Researcher: The target is a CarD family transcriptional regulator from Aeriscardovia sp.: MSYNEGDIVVYPRHGCCKVIGTENRNDTVYIKLETISELNNDLTIMIPVKNLDMIGVRDVISPEKADEILELFKTEKAEEKKMNWSKRFKANQEKIYSGDLEQIAEVVRDLSRKDADMANGEKKILSQAKDILYTEIAISKNMDKAEIAEMFEKELEEPEAKREDGQD

The starting nanobody, numbered sequentially, is: EVQLVESGGGLVQPGGSLRLSCAASGGSILSFVLGWFRQAPGKEREFVAAIDAGLEIMAYADSVKGRFTISADNSKNTAYLQMNSLKPEDTAVYYCAKIHPLGGYDWGQGTLVTVSS

The two are predicted to dock like this:
């Protein structure tokens, strides 16, 4: 195990978590993680240390990768696929559960442009995606989550270029 | 289709213990995430604990960590919720559920737990 109490790791689906210790249970050593989330941040997750790689637990992205994601968010066009809502909902959930921040940023960009037809389930997905994305980027860059959120939200308000779906 | 049947609810004094069982049929508990939820009168159903028995991952709500333990016995295709140090605020109908990877739940019928002096 390469993690110590107090370290921040990323668990797919839940985003950033704080390592709060270990526990031995029936000859298996578990790492204990506490989720970092403004939406629902009261979970303790126990994961067998032997399974960390298979589960996809990873380090927080580098500040350089965080900058790259923000740049892609600024320049890439929001994409709306011609799908029924059920298939679209499933596709967005799969992106969030991948643990890939570029894909999660795509969910944030795409759903934020769909004001008129966003279902309640999609609103919840959007909130989860924003929480995961902004939290990891804030931790990576050692900045306040509110500052990171402002940077991303500002890009969502601009009608520029390849991010508009004919709003102008 | 998986069916889930809860048992083990009852009346217990504060500080006491109770073990809930969730027997699964129609599918193996190794193939899905199984959760316990609870609903107190007048409140929304809330998450308590979950287990992925195949990956040996467990998750707990903060309100029950250290007091409740979720486990599974594959040979009996059954999950358990061991509830220790029970408090009056743990009073609720407890539901076992299959948690779908992309959201949604297949619920059991529920079992009532009452913690009262």
């Amino acid at each position: 195990m390469s993690y110590n109490e107090g370290d921040i790791v990323v668990y797919p689906r839940h985003g950033c978590c704080k390592v709060i210790g270990t526990e031995n249970r029936n000859d298996t050593v578990y790492i204990k993680l506490e989720t970092i989330s403004e939406l629902n941040n009261d979970l303790t997750i126990m994961i067998p240390v032997k399974n960390l790689d298979m589960i996809g637990v990873r380090d927080v992205i580098s500040p350089e990768k965080a900058d790259e994601i923000l740049e892609l968010f600024k320049t890439e066009k929001a994409e709306e696929k011609k799908m029924n809502w059920s298939k679209r909902f499933k596709a967005n959930q799969e992106k969030i559960y991948s643990g890939d921040l570029e894909q999660i940023a795509e969910v944030v960009r795409d759903l934020s442009r769909k004001d008129a037809d966003m279902a309640n389930g999609e609103k919840k997905i959007l909130s989860q995606a924003k929480d995961i994305l902004y939290t990891e980027i804030a931790i990576s860059k050692n900045m306040d989550k509110a500052e990171i959120a402002e940077m991303f939200e500002k890009e969502l308000e601009e009608p520029e270029a390849k991010r508009e779906d004919g709003q102008d | 289709e998986v069916q889930l049947v809860e048992s083990g609810g009852g009346l217990v004094q504060p500080g006491g213990s109770l073990r809930l069982s969730c027997a699964a049929s129609g599918g193996s508990i190794l193939s899905f995430v199984l959760g316990w939820f609870r609903q107190a009168p007048g409140k929304e159903r809330e998450f308590v604990a979950a287990i992925d028995a195949g990956l040996e991952i467990m998750a707990y709500a903060d309100s029950v960590k250290g007091r409740f333990t979720i486990s599974a016995d594959n040979s009996k295709n059954t999950a358990y919720l061991q509830m220790n140090s029970l408090k009056p605020e743990d009073t609720a109908v407890y539901y076992c559920a299959k948690i779908h990877p992309l959201g949604g739940y297949d619920w059991g019928q529920g079992t009532l737990v009452t913690v009262s002096s």

Modeller: Every structure and binding effect discussed here is computed rather than measured.

Researcher: What does Glu56→Tyr/Leu102→Thr do to the binder? Glu56 in CDR2 rests against target Pro48. Leu102 in CDR3 lies against target Lys90, Gln93, Glu94 and Tyr97, with a backbone hydrogen bond to Gln93.

Modeller: Predicted binding is sharply reduced, and no reliable pose emerges. Tyrosine may be too bulky beside Pro48, or threonine too short to replace leucine, but the two effects cannot be separated. The starting design remains the incumbent.

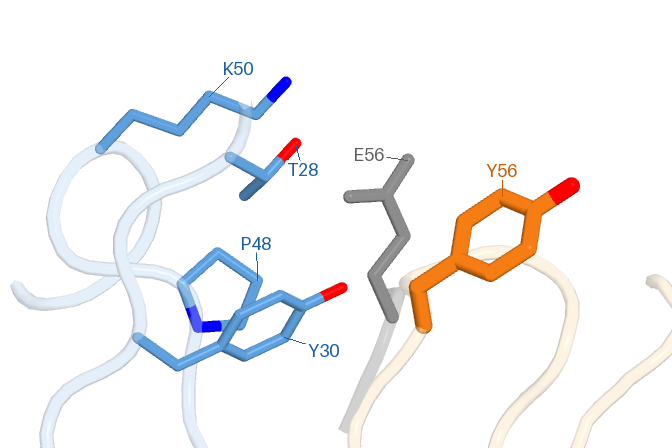
Glu56→Tyr overlaid on the earlier pose, with the old side chain gray, the new one orange, and target Tyr30, Pro48 and Lys50 blue. In every panel, a dashed line is a polar contact in that particular model; the description keeps to bonds found in a majority of the models.

Researcher: And Leu55→Ile/Leu102→Ile? Binder Leu55 in CDR2 makes a backbone hydrogen bond to target Asn51, and binder Leu102 covers the target helix around Gln93.

Modeller: This design ranks lower than the incumbent. Binder Ile55 keeps the hydrogen bond and adds contact with target Met54, but Ile102 only grazes target Phe89 and Gln93. Branching close to the backbone may fit that helix poorly.

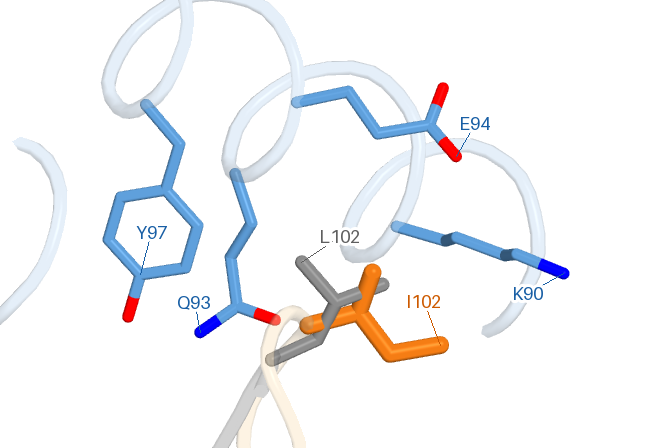
Leu102→Ile beside target Lys90, Gln93, Glu94 and Tyr97.

Researcher: What about Glu56→His/Ile57→Tyr? These CDR2 neighbors contact target Pro48 and Ile55, respectively.

Modeller: The modelled interaction gets much weaker, leaving the binder's placement uncertain. A large aromatic ring may not fit where binder Ile57 makes a compact aliphatic contact, though histidine could also contribute.

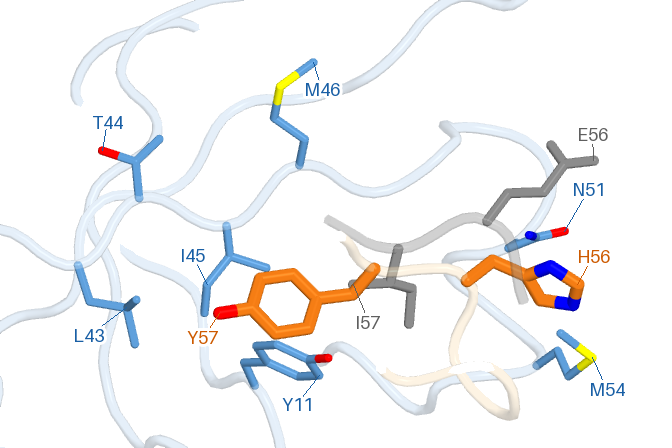
Glu56→His/Ile57→Tyr with target Tyr11, Ile45, Met46 and Asn51.

Researcher: How does Leu55→Lys/Ala59→Pro fare? Leu55 has its backbone bond to target Asn51, while Ala59, also in CDR2, brushes target Thr44 and Ile45.

Modeller: It is computed to be strongly unfavorable, with no dependable pose. In the incumbent, binder Met58 and Tyr60 pair backbone to backbone with target Met46 and Thr44. A proline between them could distort that strand pairing, although the lysine may share the blame.

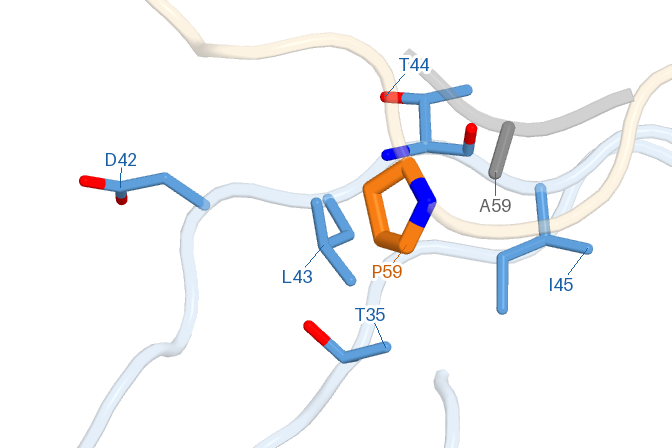
Ala59→Pro overlaid on the earlier pose, near target Leu43, Thr44 and Ile45.

Researcher: Consider Ile57→Leu/Leu102→Tyr, at the residues touching target Ile55 and the Gln93 helix.

Modeller: The pair is predicted to destabilize the complex greatly, and the new contacts cannot be trusted. Leucine preserves size and hydrophobicity, so if position 57 is responsible, shape probably matters there.

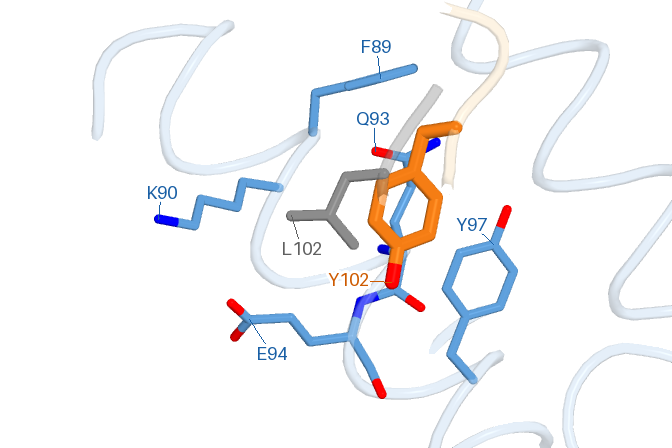
Leu102→Tyr on the earlier pose, beside target Phe89, Gln93 and Tyr97.

Researcher: What happens with Leu102→Tyr/Gly103→Ala? Leu102 sits on that same helix, and its CDR3 neighbor Gly103 only skims target Gln93.

Modeller: Predicted binding is essentially unchanged, so the incumbent stays. Tyr102 covers the same target residues without the backbone hydrogen bond, and Ala103 makes no lasting contact. This surface apparently accepts a ring, which casts suspicion on Ile57→Leu in the previous design.

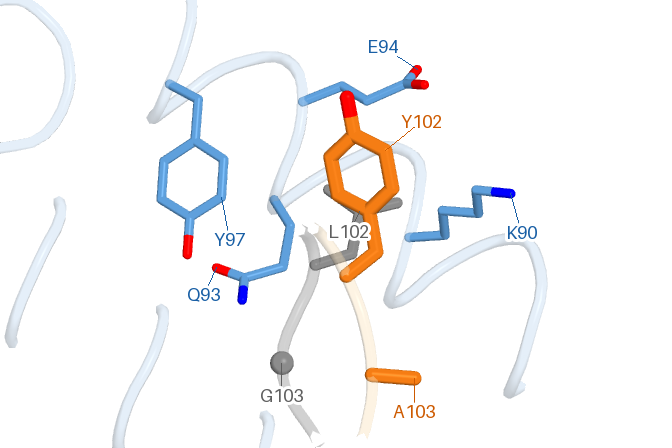
Leu102→Tyr/Gly103→Ala with target Lys90, Gln93, Glu94 and Tyr97.

Researcher: And Glu56→Tyr/Met58→Thr? Glu56 meets target Pro48. Met58 in CDR2 lies against target Arg25, Tyr30 and Met46, and pairs with the Met46 backbone.

Modeller: It ranks far lower and has no convincing pose. Threonine probably cannot span the surface that the long, flexible methionine covers. However, Tyr56 also appears in an earlier losing design, so either mutation could be responsible.

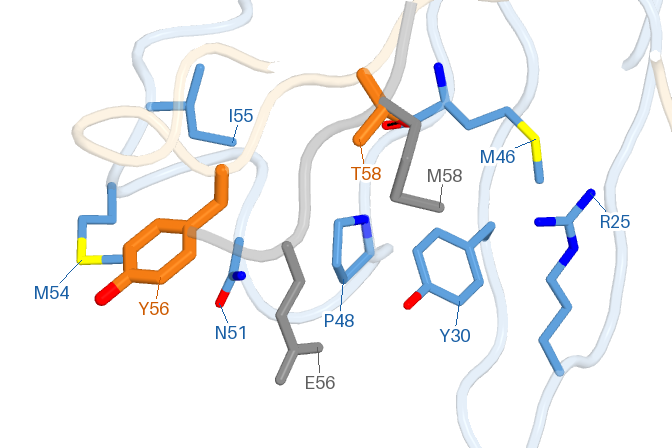
Glu56→Tyr/Met58→Thr among target Arg25, Tyr30, Met46 and Pro48.

Researcher: Where does Ala59→Asn/Leu102→Tyr land? Ala59 has light contact with target Thr44 and Ile45, and Leu102 spans target Lys90 to Tyr97.

Modeller: The modelled interaction gets far weaker, and the binder cannot be placed reliably. Since Tyr102 is tolerated alongside Ala103, asparagine is the likelier cause. Its polar amide may sit badly against the paired strands.

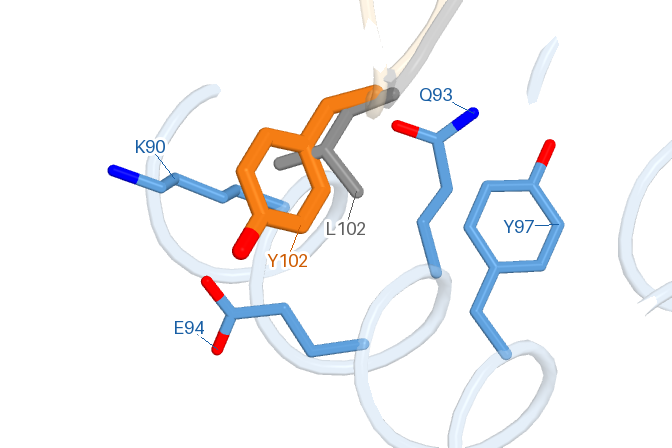
Leu102→Tyr overlaid on the earlier pose, with target Lys90, Gln93, Glu94 and Tyr97.

Researcher: Glu56→Leu/Ile57→Phe changes the side chains facing target Pro48 and Ile55. What follows?

Modeller: A large reduction in predicted binding, with no settled placement. Hydrophobicity alone seems insufficient here: phenylalanine may crowd its neighbors, and leucine removes a negative charge near target Lys50.

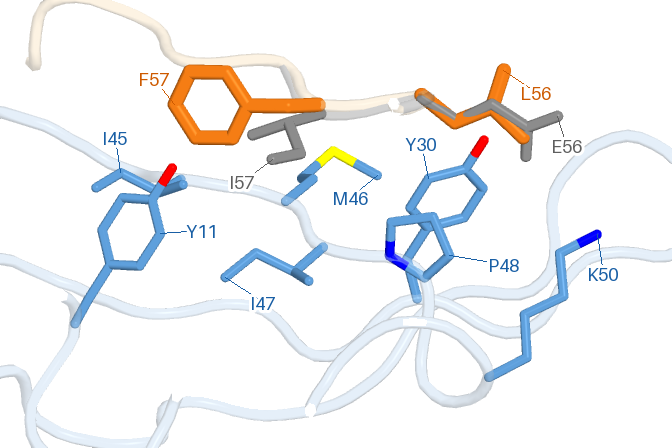
Glu56→Leu/Ile57→Phe on the earlier pose, near target Tyr11, Ile47, Pro48 and Lys50.

Researcher: What of Ile57→Leu/Pro101→Trp? Ile57 leans on target Ile55, and Pro101 in CDR3 just reaches target Arg13 and Tyr97.

Modeller: This combination is computed to be highly unfavorable, and its pose is unresolved. Both designs carrying Leu57 fare badly, which fits a need for isoleucine's shape. The bulky tryptophan could also disturb CDR3.

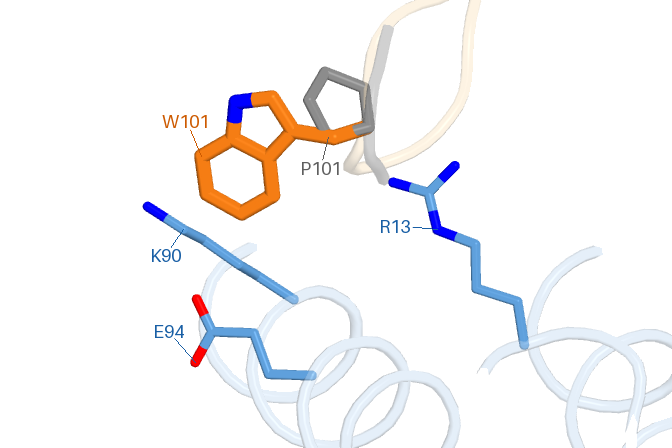
Pro101→Trp overlaid on the earlier pose, beside target Arg13, Lys90 and Glu94.

Researcher: Take Leu55→Gly/Ile57→Val. Binder Leu55 makes the backbone bond to target Asn51, and binder Ile57 contacts target Ile55.

Modeller: It ranks much lower, without a trustworthy pose. Valine keeps isoleucine's branching but is a carbon shorter, so it may leave a gap. Glycine could also make CDR2 too flexible to hold its shape.

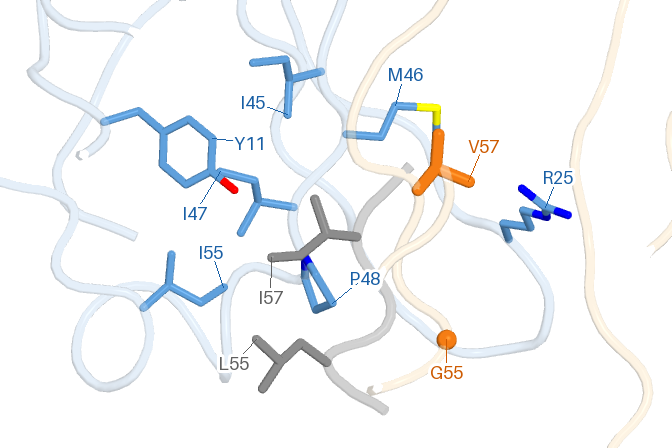
Leu55→Gly/Ile57→Val on the earlier pose, with target Tyr11, Ile47, Pro48 and Ile55.

Researcher: How about Glu56→Asn/Leu102→Met, replacing the residues on target Pro48 and the Gln93 helix?

Modeller: Predicted binding stays about level, and neither mutation is carried forward. Asn56 still rests on target Pro48, while Met102 shifts to target Phe89, Lys90 and Gln93. Elsewhere, binder Asp62 loses its packing against target Asp42. A negative charge at position 56 therefore seems dispensable, at least with this small polar replacement.

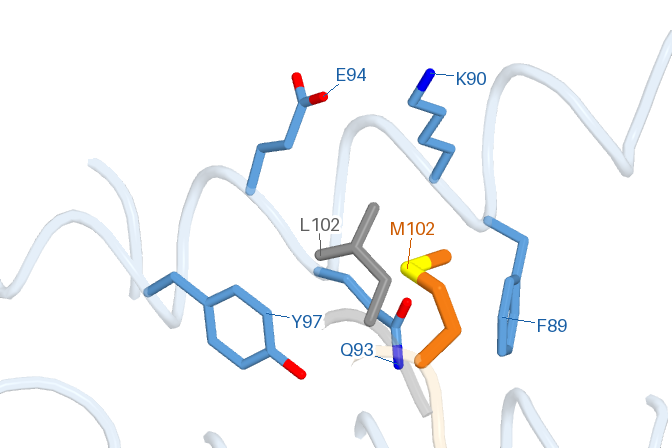
Leu102→Met beside target Phe89, Lys90, Gln93 and Tyr97.

Researcher: And Ile57→Met/Gly103→Ala? Ile57 sits against target Ile55, and Gly103 brushes target Gln93.

Modeller: These mutations are predicted to destabilize the complex severely, leaving no clear binding mode. Ala103 is tolerated alongside Tyr102, so suspicion again falls on position 57. Even flexible methionine apparently cannot stand in for isoleucine, whose branching also favors an extended backbone.

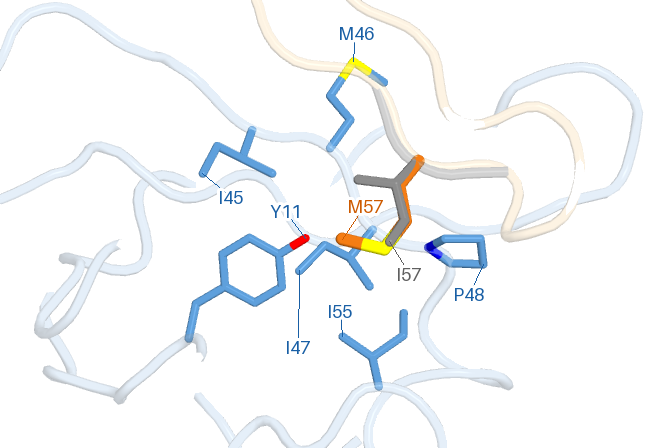
Ile57→Met overlaid on the earlier pose, among target Tyr11, Ile45, Ile47 and Ile55.

Researcher: What does Glu56→Arg/Ala59→Ile give? Glu56 contacts target Pro48, and Ala59 grazes target Thr44 and Ile45.

Modeller: A much weaker modelled interaction, with contacts too uncertain to interpret. Arginine would put a positive charge near target Lys50, and isoleucine may be too large beside the target strand. Either could account for the loss.

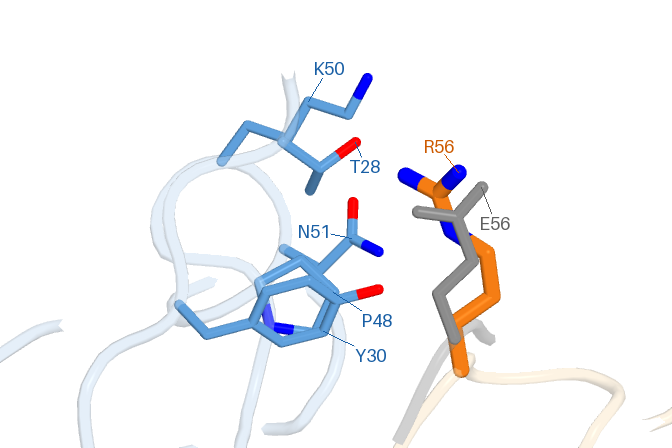
Glu56→Arg near target Tyr30, Pro48, Lys50 and Asn51.

Researcher: Next is Leu55→His/Ala59→His. Leu55 hydrogen-bonds to target Asn51, while Ala59 sits lightly on target Thr44 and Ile45.

Modeller: Predicted binding is greatly reduced, and no consistent pose appears. A ring at position 59 could push the paired strands apart, but its effect cannot be separated from that of His55.

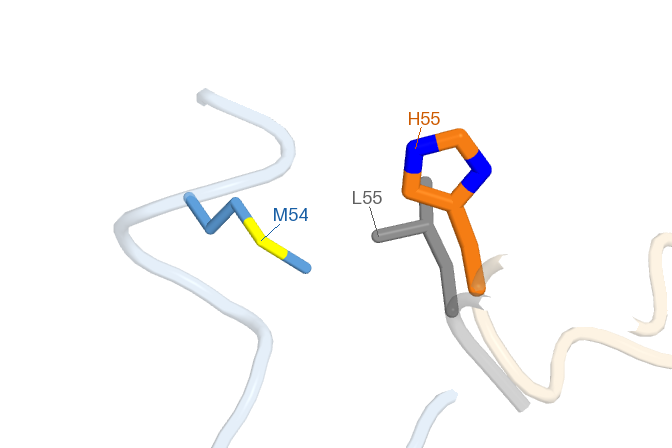
Leu55→His beside target Met54.

Researcher: How does Val33→Glu/Pro101→Ser fare? Val33 in CDR1 has no lasting target contact, and Pro101 skims target Arg13 and Tyr97.

Modeller: The modelled interaction gets much stronger, and this design becomes the incumbent. Glu33 forms a salt bridge with target Arg13, on a loop. Ser101 only brushes target Tyr97, and binder Asp62 stops packing against target Asp42. The new charge pair is the most plausible explanation, since glutamate has both the reach and the charge that valine lacks. Removing the proline may also help, and neither mutation appears alone.

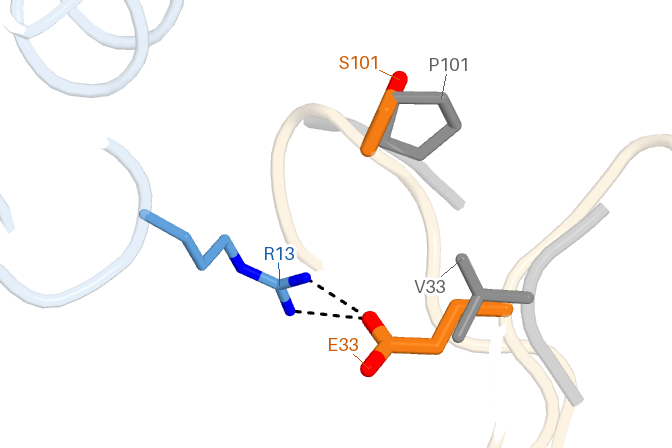
Val33→Glu/Pro101→Ser with target Arg13.

Researcher: With Glu33 and Ser101 in place, what does Glu56→Ile/Ala59→Asn do? Glu56 still rests on target Pro48, and Ala59 just reaches target Thr44 and Ile45.

Modeller: It ranks far lower than the new incumbent and lacks a reliable pose, so both mutations are dropped. Asn59 again accompanies a large loss, and isoleucine may be a poor substitute for a polar residue near target Lys50.

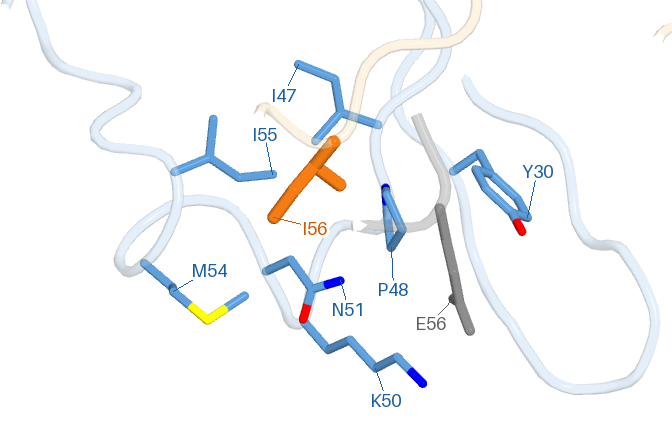
Glu56→Ile on the earlier pose, near target Tyr30, Pro48, Lys50 and Asn51.

Researcher: And Ala59→Thr/Ser101→Gly? Ala59 has its slight contact with target Thr44 and Ile45, and Ser101 with target Tyr97.

Modeller: Predicted binding is improved, and both mutations are kept. Thr59 settles against target Leu43, while Gly101 grazes target Gln93 and Tyr97. Binder Leu102 gains a backbone hydrogen bond to target Tyr97. Binder Asp62 packs against target Asp42 again, though this brings like charges close. Threonine is small and favors strands, which may let it fit where larger residues seem not to, and glycine may let CDR3 adjust to the helix. The gain cannot be assigned to either alone.

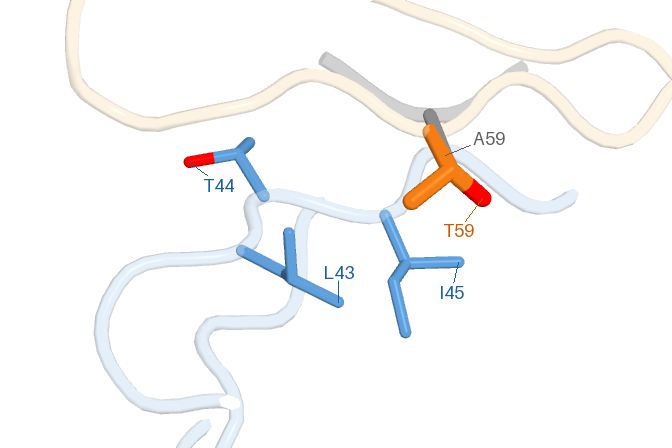
Ala59→Thr beside target Leu43, Thr44 and Ile45.

Researcher: Which design is best overall?

Modeller: That last one, which carries Val33→Glu/Ala59→Thr/Pro101→Gly relative to the start. It ranks far higher than the starting nanobody, and its interface is predicted with confidence. Its sequence is: EVQLVESGGGLVQPGGSLRLSCAASGGSILSFELGWFRQAPGKEREFVAAIDAGLEIMTYADSVKGRFTISADNSKNTAYLQMNSLKPEDTAVYYCAKIHGLGGYDWGQGTLVTVSS

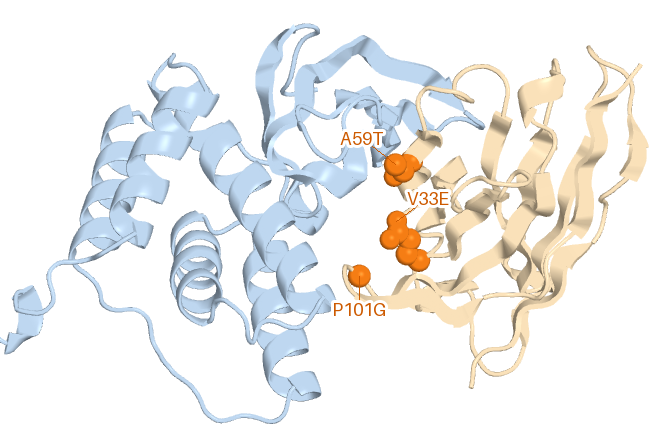
The whole final complex, with the target pale blue, the binder pale orange, and the side chains that differ from the start as orange spheres.

Researcher: What does this target want from a binder?

Modeller: The predictions favor a binder strand laid alongside the target's, with binder Met58, Tyr60 and Asp62 bonding to the backbone of target Met46, Thr44 and Asp42. Along it, they favor isoleucine at 57, which in the final design contacts target Tyr11, Ile47 and Ile55. Every design replacing it ranks far lower, although each carries a second mutation. The long binder Met58 covers target Tyr30 and Met46, and the small Thr59 joins framework Phe47 on target Leu43.

Around that core, they favor complementary charges: binder Glu33 with target Arg13, binder Glu56 with target Lys50, and binder Lys65 with target Glu34. Asparagine also seems acceptable at 56. Binder Leu55 keeps its backbone bond to target Asn51. In CDR3, the preference is for a flexible Gly101 beside Leu102, which covers target Gln93, Ile96 and Tyr97, with methionine or tyrosine apparently tolerated at 102.

With the caution that all mutations come in pairs, the predictions argue against reshaping position 57, shortening 58, placing proline or anything larger than threonine at 59, putting aromatic, aliphatic or positive side chains at 56, and using residues branched near the backbone at 102.